Biochemist: What are the two sequences?

Structural biologist: The target is the E9imm peptide from Paenibacillus, possibly a single domain of it: MEQTLSYEKIFEWVRDIQDAHDSGKPYEEKLKLLKTNVTYPDVEELLRHTDQSVEFVAKRLFHHRSVLPGDLSREELIGLVEQLMQCSGEEWEMDIWLDMITSSVADPSISDYIFWSDEDLSAEEIVDKALAYKPILL

The starting binder is a 118-residue nanobody: EVQLVESGGGLVQAGGSLRLSCAASGSIANVPINRWYRQAPGKQRELVASIDAFGETKYVDSVKGRFTISRDNAENTLYLQMNSLKPEDTAVYYCWDKKGASKSDSYWGQGTQVTVSS

A model of the two together, with the target as the first chain:
């Protein structure tokens, strides 16, 4: 049986955990159950930073995609940066794209090139700058 | 075609406040990055504040705690609230807008003068 947890069930569990937390009721057993049924690496951190709706958290958990350095080609990475810079998705989609971008490169500053660079960089220039990064060896 | 028009500049005494506005033709809500820059006489243009599609903000150190960037998607307007103004904040302030992934997708306003007297 190759079933994944449905979006509707994840939404239900996220809501129930947040309601229990807000009312001072126990939620730890349901939180453990949620953590074992999703691939997102730090469910507790996601829940802690909650200006976020139940919908955002549930979508983020359901659609999470783990990537490692080397999983994405240069062109795929440029495409993600382009999509993010076009603001072409919902907030949960863009959070996934940013996570995939930052997880794909060694350069810790890639998000700063997107958001805080003194230069007006294109998506291609951002990616090439990040891929040219050489870690400082100590 | 995008046009950006800044307003709200003027002369203010040190310690005072101003709120800059940047009105955009077209939807500012679909822009992942909005920024304020400034250029003081005889100096290079510098980044002051940025807001991204997630609402996350960053500031140059000299304005942290005094300036607040914000965006009103319903009014299609970018703001810079400037408090505790200092003479060194005197500059022409520009809004900047990026609506895509290429350099040709970035747009500048014409600028608004802010002058802070001692």

Biochemist: Where does the nanobody sit?

Structural biologist: On a mostly helical site that includes the target's Leu84, Met85, Met94, Leu98, Phe115 and Trp116, along with loop residues Cys87, Ser117 and Asp120. CDR1 and CDR2 cover much of the hydrophobic surface, while CDR3 reaches the acidic Asp120 and Glu125. Numbering is sequential along each chain, with no antibody scheme. None of these binders has been made or assayed, so all structures and outcomes are predictions. Each step changes the binder and is compared with the parent, the best design up to then.

Biochemist: What does Ser102Gly do in CDR3?

Structural biologist: By the model, it makes the nanobody less likely to bind, so the starting design stays. Ser102 only grazes the target's Ser122, yet the variant has no reliable placement. So faint a contact doesn't explain the result, though glycine may loosen the loop.

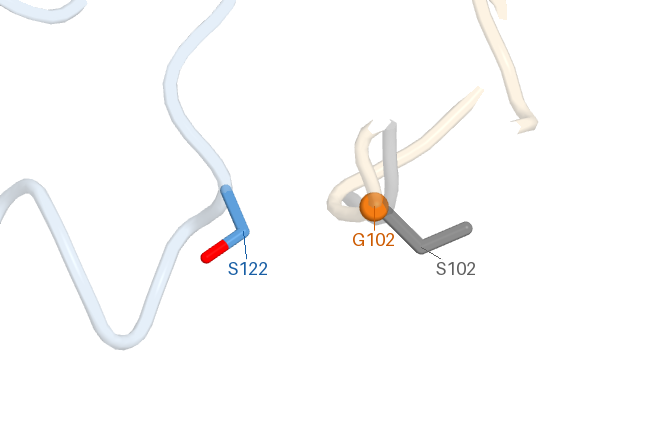
Ser102Gly near the target's Ser122, with the old side chain in gray, the new in orange and target residues in blue. Each close-up shows one of several predicted models, with close polar atoms joined by dashes; only those that persist from model to model count as bonds in the text.

Biochemist: What about Pro32Leu in CDR1 with Ser104Gly in CDR3?

Structural biologist: That design is far more likely to bind, by the model, and becomes the parent. Pro32 rested only on the target's Met85, whereas leucine also reaches Cys87, Ile114 and Phe115, a patch well suited to a hydrophobic side chain. Ser104 had no stable contact, but Gly104 hydrogen-bonds through its backbone to the target's Asp120. The binder's Lys103 gains a hydrogen bond to the backbone of that aspartate, while its Lys98 leaves Met85. Either change, or both, could account for the gain.

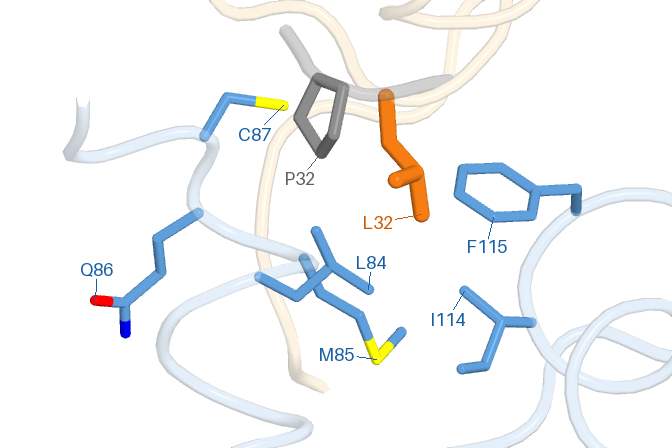
Pro32Leu among the target's Met85, Cys87, Ile114 and Phe115.

Biochemist: And Leu32Trp together with Asp52Met in CDR2?

Structural biologist: The model finds this pair much less likely to bind, and it is dropped. The parent has Leu32 in its hydrophobic patch and Asp52 against the target's Phe115 and Trp116, but the variant cannot be positioned with confidence. Both replacements are larger, so crowding is plausible at either position.

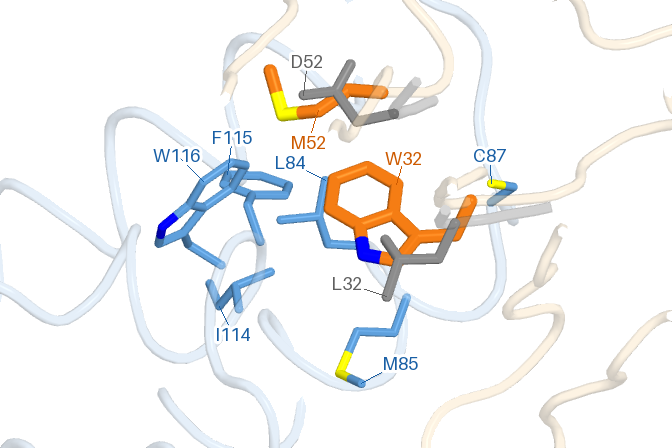
Leu32Trp and Asp52Met beside the target's Met85, Cys87, Ile114, Phe115 and Trp116.

Biochemist: How does Asp52Asn fare?

Structural biologist: It is more likely to bind in the model, and is carried forward. Asparagine lies against the target's Phe115 and Trp116 just as aspartate did. The binder's Glu56 now also meets Trp116, and its Lys103 settles against Asp120. Since the shape hardly differs, I infer that a neutral amide is easier to hold against aromatic rings than a carboxylate, which is costly to strip of water.

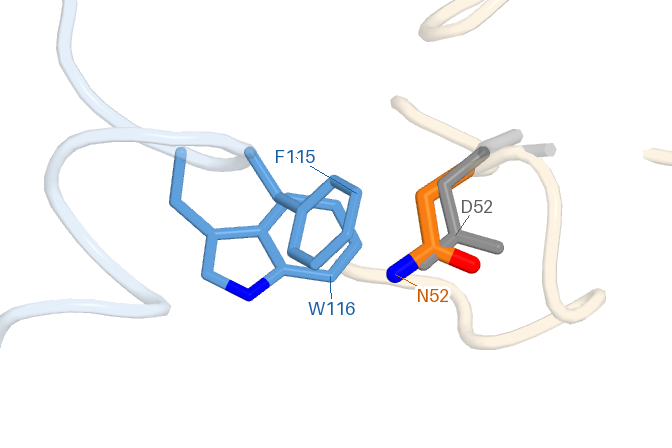
Asp52Asn next to the target's Phe115 and Trp116.

Biochemist: What happens with Leu32Lys?

Structural biologist: Binding becomes far less likely, by the model, so leucine stays. Lysine keeps the target's Cys87 but gives up Met85, Ile114 and Phe115, and the binder's Asn30 loses its own contact with Cys87. A charged tip seems a poor match for this nonpolar patch.

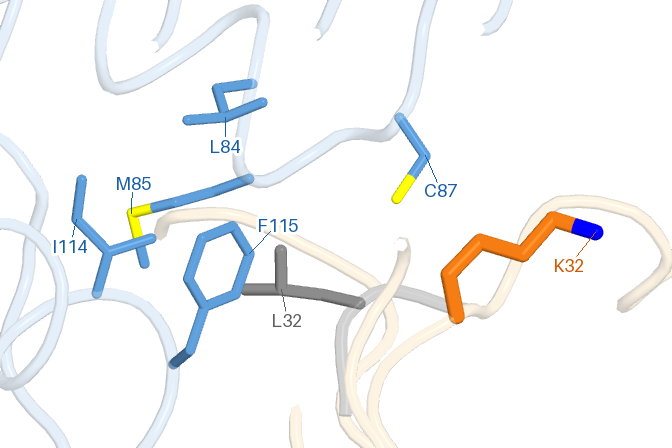
Leu32Lys with the target's Met85, Cys87, Ile114 and Phe115.

Biochemist: And Asn52Tyr?

Structural biologist: The model rates it much less likely to bind, and the parent stands. Asparagine sat against the target's Phe115 and Trp116, while with tyrosine no trustworthy complex emerges. Aromatic rings often pack well together, but there may be no room for another here.

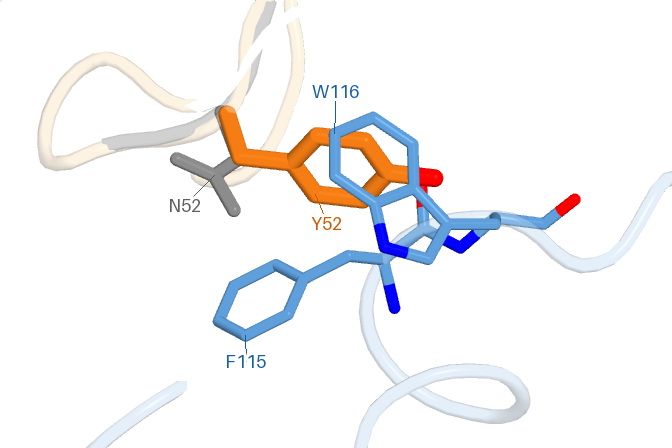
Asn52Tyr, overlaid on the parent's pose, by the target's Phe115 and Trp116.

Biochemist: What does Phe54Asn do, nearby in CDR2?

Structural biologist: That variant is far less likely to bind, by the model, and is set aside. Phe54 nestles among the target's Leu84, Met94, Asp95, Leu98 and Phe115, and with asparagine the binding mode becomes uncertain. A small polar group presumably cannot fill this largely hydrophobic pocket.

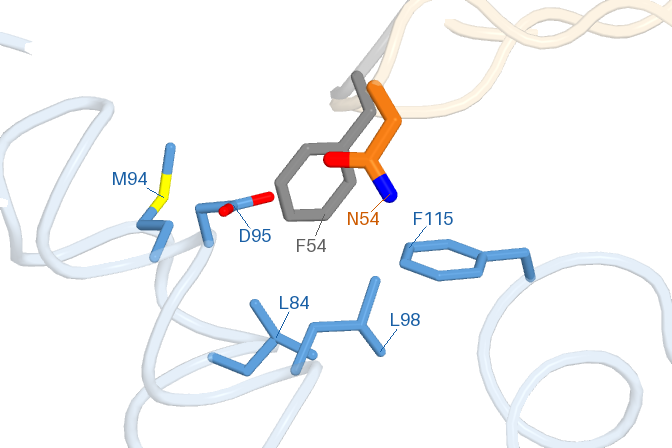
Phe54Asn, overlaid on the parent's pose, among the target's Leu84, Met94, Asp95, Leu98 and Phe115.

Biochemist: How about Ile51Leu in CDR2 with Gly100Pro in CDR3?

Structural biologist: Together they leave the design much less likely to bind in the model, and neither is kept. Neither residue at 51 holds a contact with the target. Gly100 brushed the target's Met85, whereas proline leans on Gln86. The binder's Ala101 comes off Glu82 and Met85, and its Lys103 loses the hydrogen bond to the Asp120 backbone. Proline's restricted backbone may reshape CDR3, although an effect of Leu51 on the fold cannot be excluded.

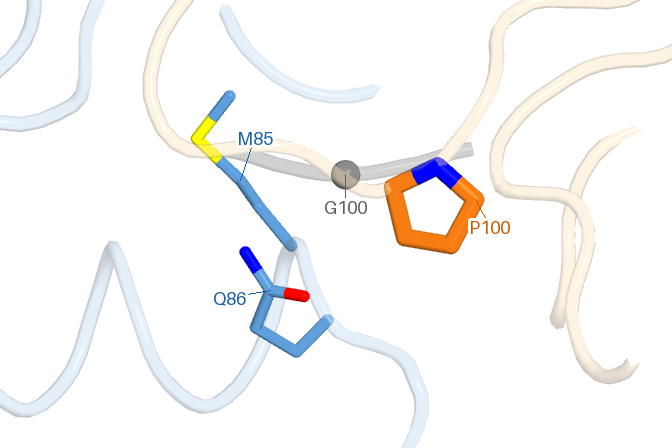
Gly100Pro beside the target's Met85 and Gln86.

Biochemist: And Ala29Ser with Val31Thr, both in CDR1?

Structural biologist: The model sees this design as about equally likely to bind, so the parent is retained. Position 29 stays clear of the target, and threonine at 31 skims the target's Cys87 as valine did. The binder's Asn30 slips off Cys87 at little apparent cost. These peripheral positions seem to tolerate small polar groups.

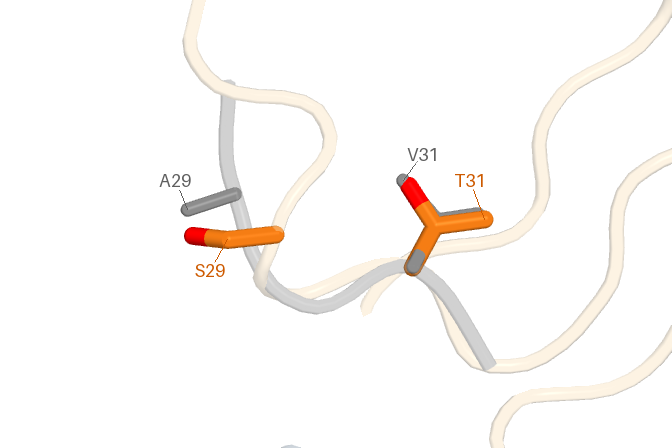
Val31Thr and Ala29Ser, with no target residue near enough to be drawn.

Biochemist: What about Asn52Val?

Structural biologist: It is less likely to bind, by the model, and asparagine remains. Valine still lies against the target's Phe115 and Trp116, but the binder's Leu32 loses Ile114 and its Asn30 loses Cys87. Branching close to the backbone may nudge CDR1 aside. Being compact and uncharged is apparently not enough at 52.

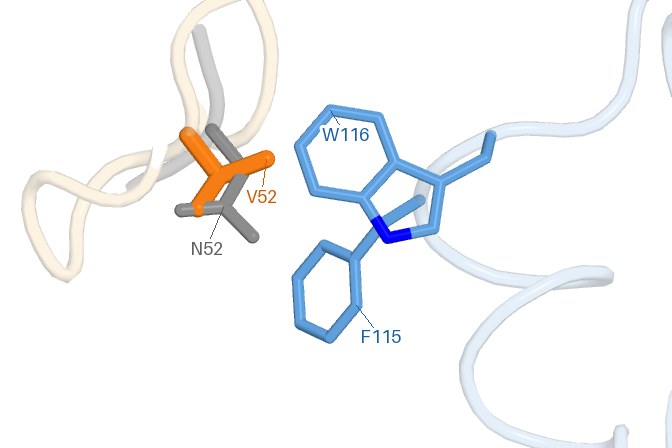
Asn52Val against the target's Phe115 and Trp116.

Biochemist: What comes of Phe54Leu with Ala101Ser?

Structural biologist: The model makes that combination less likely to bind, so it is not adopted. Leucine keeps the target's Met94, Leu98 and Phe115 but misses Leu84 and Asp95. Ala101 sat on the target's Glu82 and Met85, whereas serine only brushes Met85 and Gln86. The binder's Arg35 gains a salt bridge to Asp118, but its Leu32 loses Ile114 and its Lys103 loses the bond to the Asp120 backbone. Packing thins at both changed positions, so the cost cannot be assigned to one.

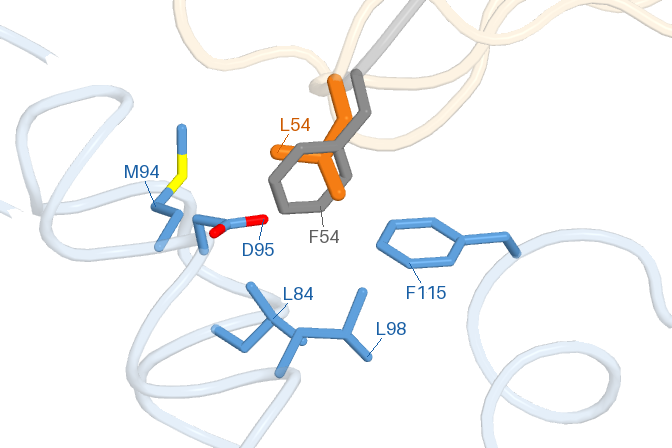
Phe54Leu among the target's Leu84, Met94, Asp95, Leu98 and Phe115.

Biochemist: And Ala101Thr on its own?

Structural biologist: By the model it is less likely to bind, and alanine is kept. Threonine loses the target's Glu82 and makes only glancing contact with Met85, and the binder's Lys103 again lets go of the Asp120 backbone. Serine showed a similar pattern, which suggests that a small methyl group lets the loop lie closer than a hydroxyl-bearing side chain does.

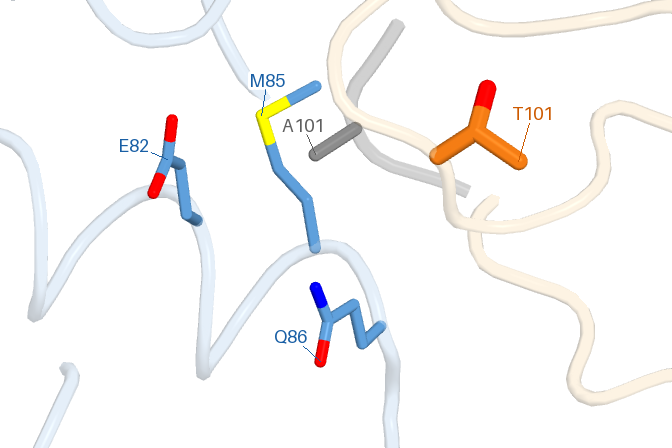
Ala101Thr near the target's Glu82, Met85 and Gln86.

Biochemist: What does Arg35Met do in CDR1?

Structural biologist: It makes binding far less likely in the model, so arginine stays. In the parent, Arg35 hydrogen-bonds to the backbone of the target's Phe115 and Ser117. Methionine has no side-chain donor for those bonds, which may be why the variant finds no convincing position.

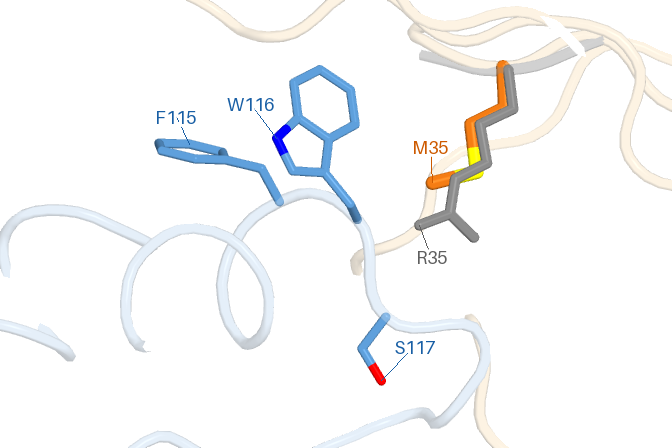
Arg35Met, overlaid on the parent's pose, by the target's Phe115, Trp116 and Ser117.

Biochemist: How does Asn30Asp in CDR1 fare with Gly100Phe?

Structural biologist: The pair is much less likely to bind, by the model, and is discarded. Asn30 rested on the target's Cys87, while aspartate merely grazes Gln86 and Cys87. Phe100 presses on Met85 more fully than glycine did, but the binder's Ala101 loses Glu82 and Met85, and its Leu32 loses Ile114. The ring may displace its neighbours, or the added charge may be unwelcome on an acidic target. This step cannot separate the two.

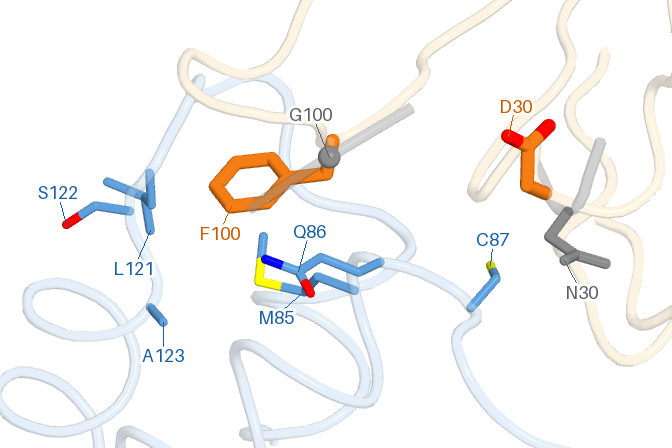
Gly100Phe and Asn30Asp with the target's Met85, Gln86, Cys87 and Ala123.

Biochemist: And Lys58Leu in CDR2?

Structural biologist: The modelled likelihood of binding is essentially unchanged, and the parent keeps lysine. Both side chains lie against the target's Trp116. The starting design's salt bridge from Lys58 to the target's Asp112 is already absent in the parent, so the hydrocarbon part of lysine is probably what counts, and leucine can supply that.

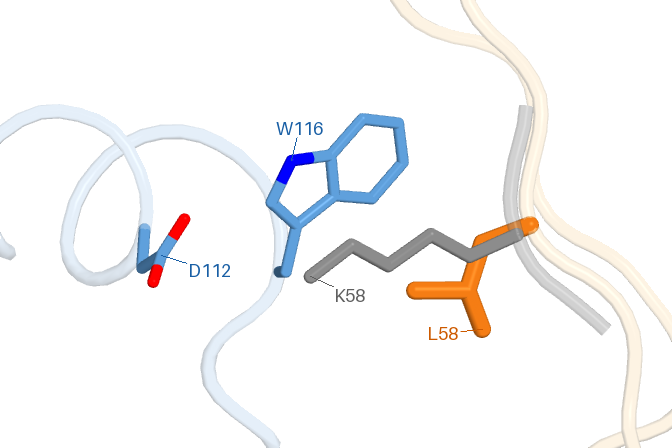
Lys58Leu near the target's Asp112 and Trp116.

Biochemist: What about Arg35Tyr with Asn52Met?

Structural biologist: In the model, this design is far less likely to bind, and it goes no further. It replaces both the arginine that bonds to the target's Phe115 and Ser117 backbone and the asparagine against Phe115 and Trp116, and no dependable complex results. Tyrosine may be unable to reproduce the bonds and methionine may be too long; either could suffice.

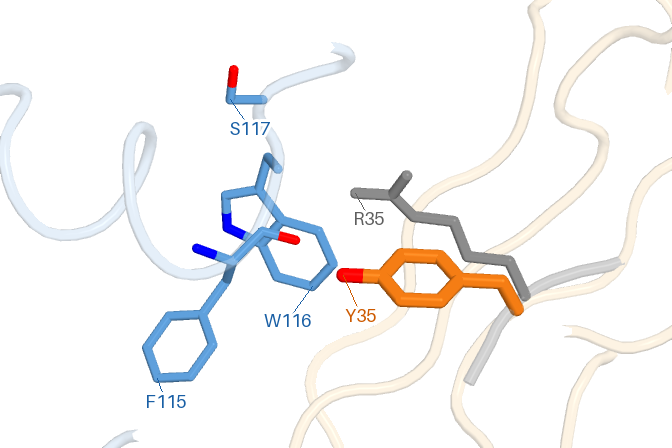
Arg35Tyr, overlaid on the parent's pose, beside the target's Phe115, Trp116 and Ser117.

Biochemist: What happens with Phe54Ile?

Structural biologist: The nanobody becomes much less likely to bind, by the model, so phenylalanine stays. Isoleucine only skims the target's Glu91, Met94 and Leu98, abandoning Leu84, Asp95 and Phe115. The binder's Arg35 picks up a salt bridge to Asp118, and its Lys103 meets Leu121 but loses the bond to the Asp120 backbone. Taken with asparagine and leucine, this suggests the pocket needs the reach and flat shape of a ring as well as hydrophobicity.

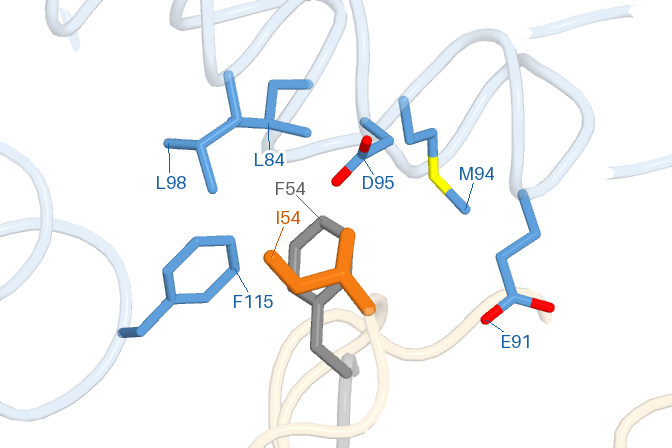
Phe54Ile with the target's Leu84, Glu91, Met94, Asp95, Leu98 and Phe115.

Biochemist: And Ser106Asn in CDR3?

Structural biologist: That design is more likely to bind, by the model, and becomes the parent. Ser106 hydrogen-bonded to the target's Asp120 in the starting design but had no lasting contact going into this step. Asparagine restores that bond, probably because its amide reaches farther than a hydroxyl.

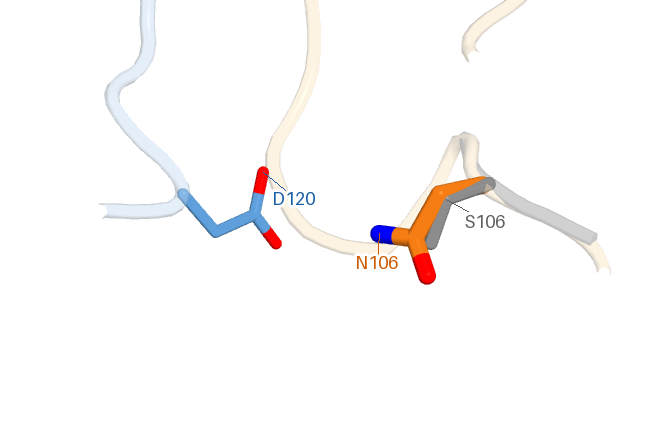
Ser106Asn beside the target's Asp120.

Biochemist: Which design comes out best overall?

Structural biologist: The one carrying Pro32Leu, Asp52Asn, Ser104Gly and Ser106Asn. By the model it is far more likely to bind than the starting nanobody, and its interface is predicted with confidence. Its sequence is: EVQLVESGGGLVQAGGSLRLSCAASGSIANVLINRWYRQAPGKQRELVASINAFGETKYVDSVKGRFTISRDNAENTLYLQMNSLKPEDTAVYYCWDKKGASKGDNYWGQGTQVTVSS

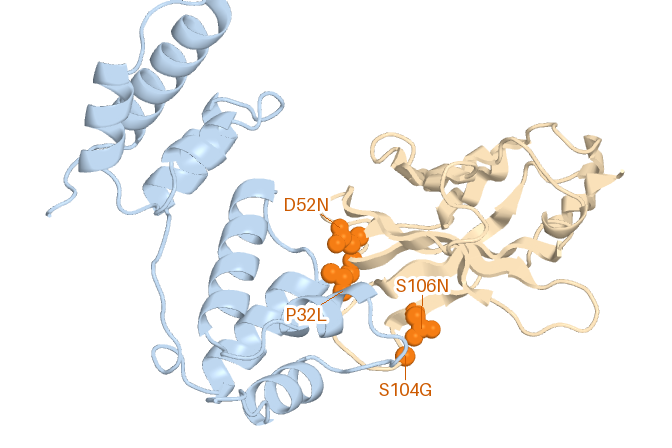
The whole final complex, with the target in pale blue, the binder in pale orange and the side chains that differ from the start as orange spheres.

Biochemist: So what does this target want from a binder?

Structural biologist: The predictions favor hydrophobic anchors backed by well-placed hydrogen bonds. The binder's Phe54 fills the pocket formed by the target's Leu84, Met94, Leu98 and Phe115, and its Leu32 spans Met85, Cys87, Ile114 and Phe115. At binder position 52, a small neutral amide does best against the target's Phe115 and Trp116, while 35 favors arginine, bonded to the Ser117 backbone. In CDR3, the binder's Lys98, Lys103, Gly104 and Asn106 converge on the target's Asp120, with Lys103 also pairing with Glu125, and alanine at 101 sits close against Glu82 and Met85.

The predictions argue against lysine at binder position 32, smaller side chains at 54, methionine at 35, threonine at 101, glycine at 102, and a ring, a beta branch or a negative charge at 52. Glycine looks the safer choice at 100, although it was only replaced alongside other changes. Positions 29, 31 and 58 appear to leave some freedom.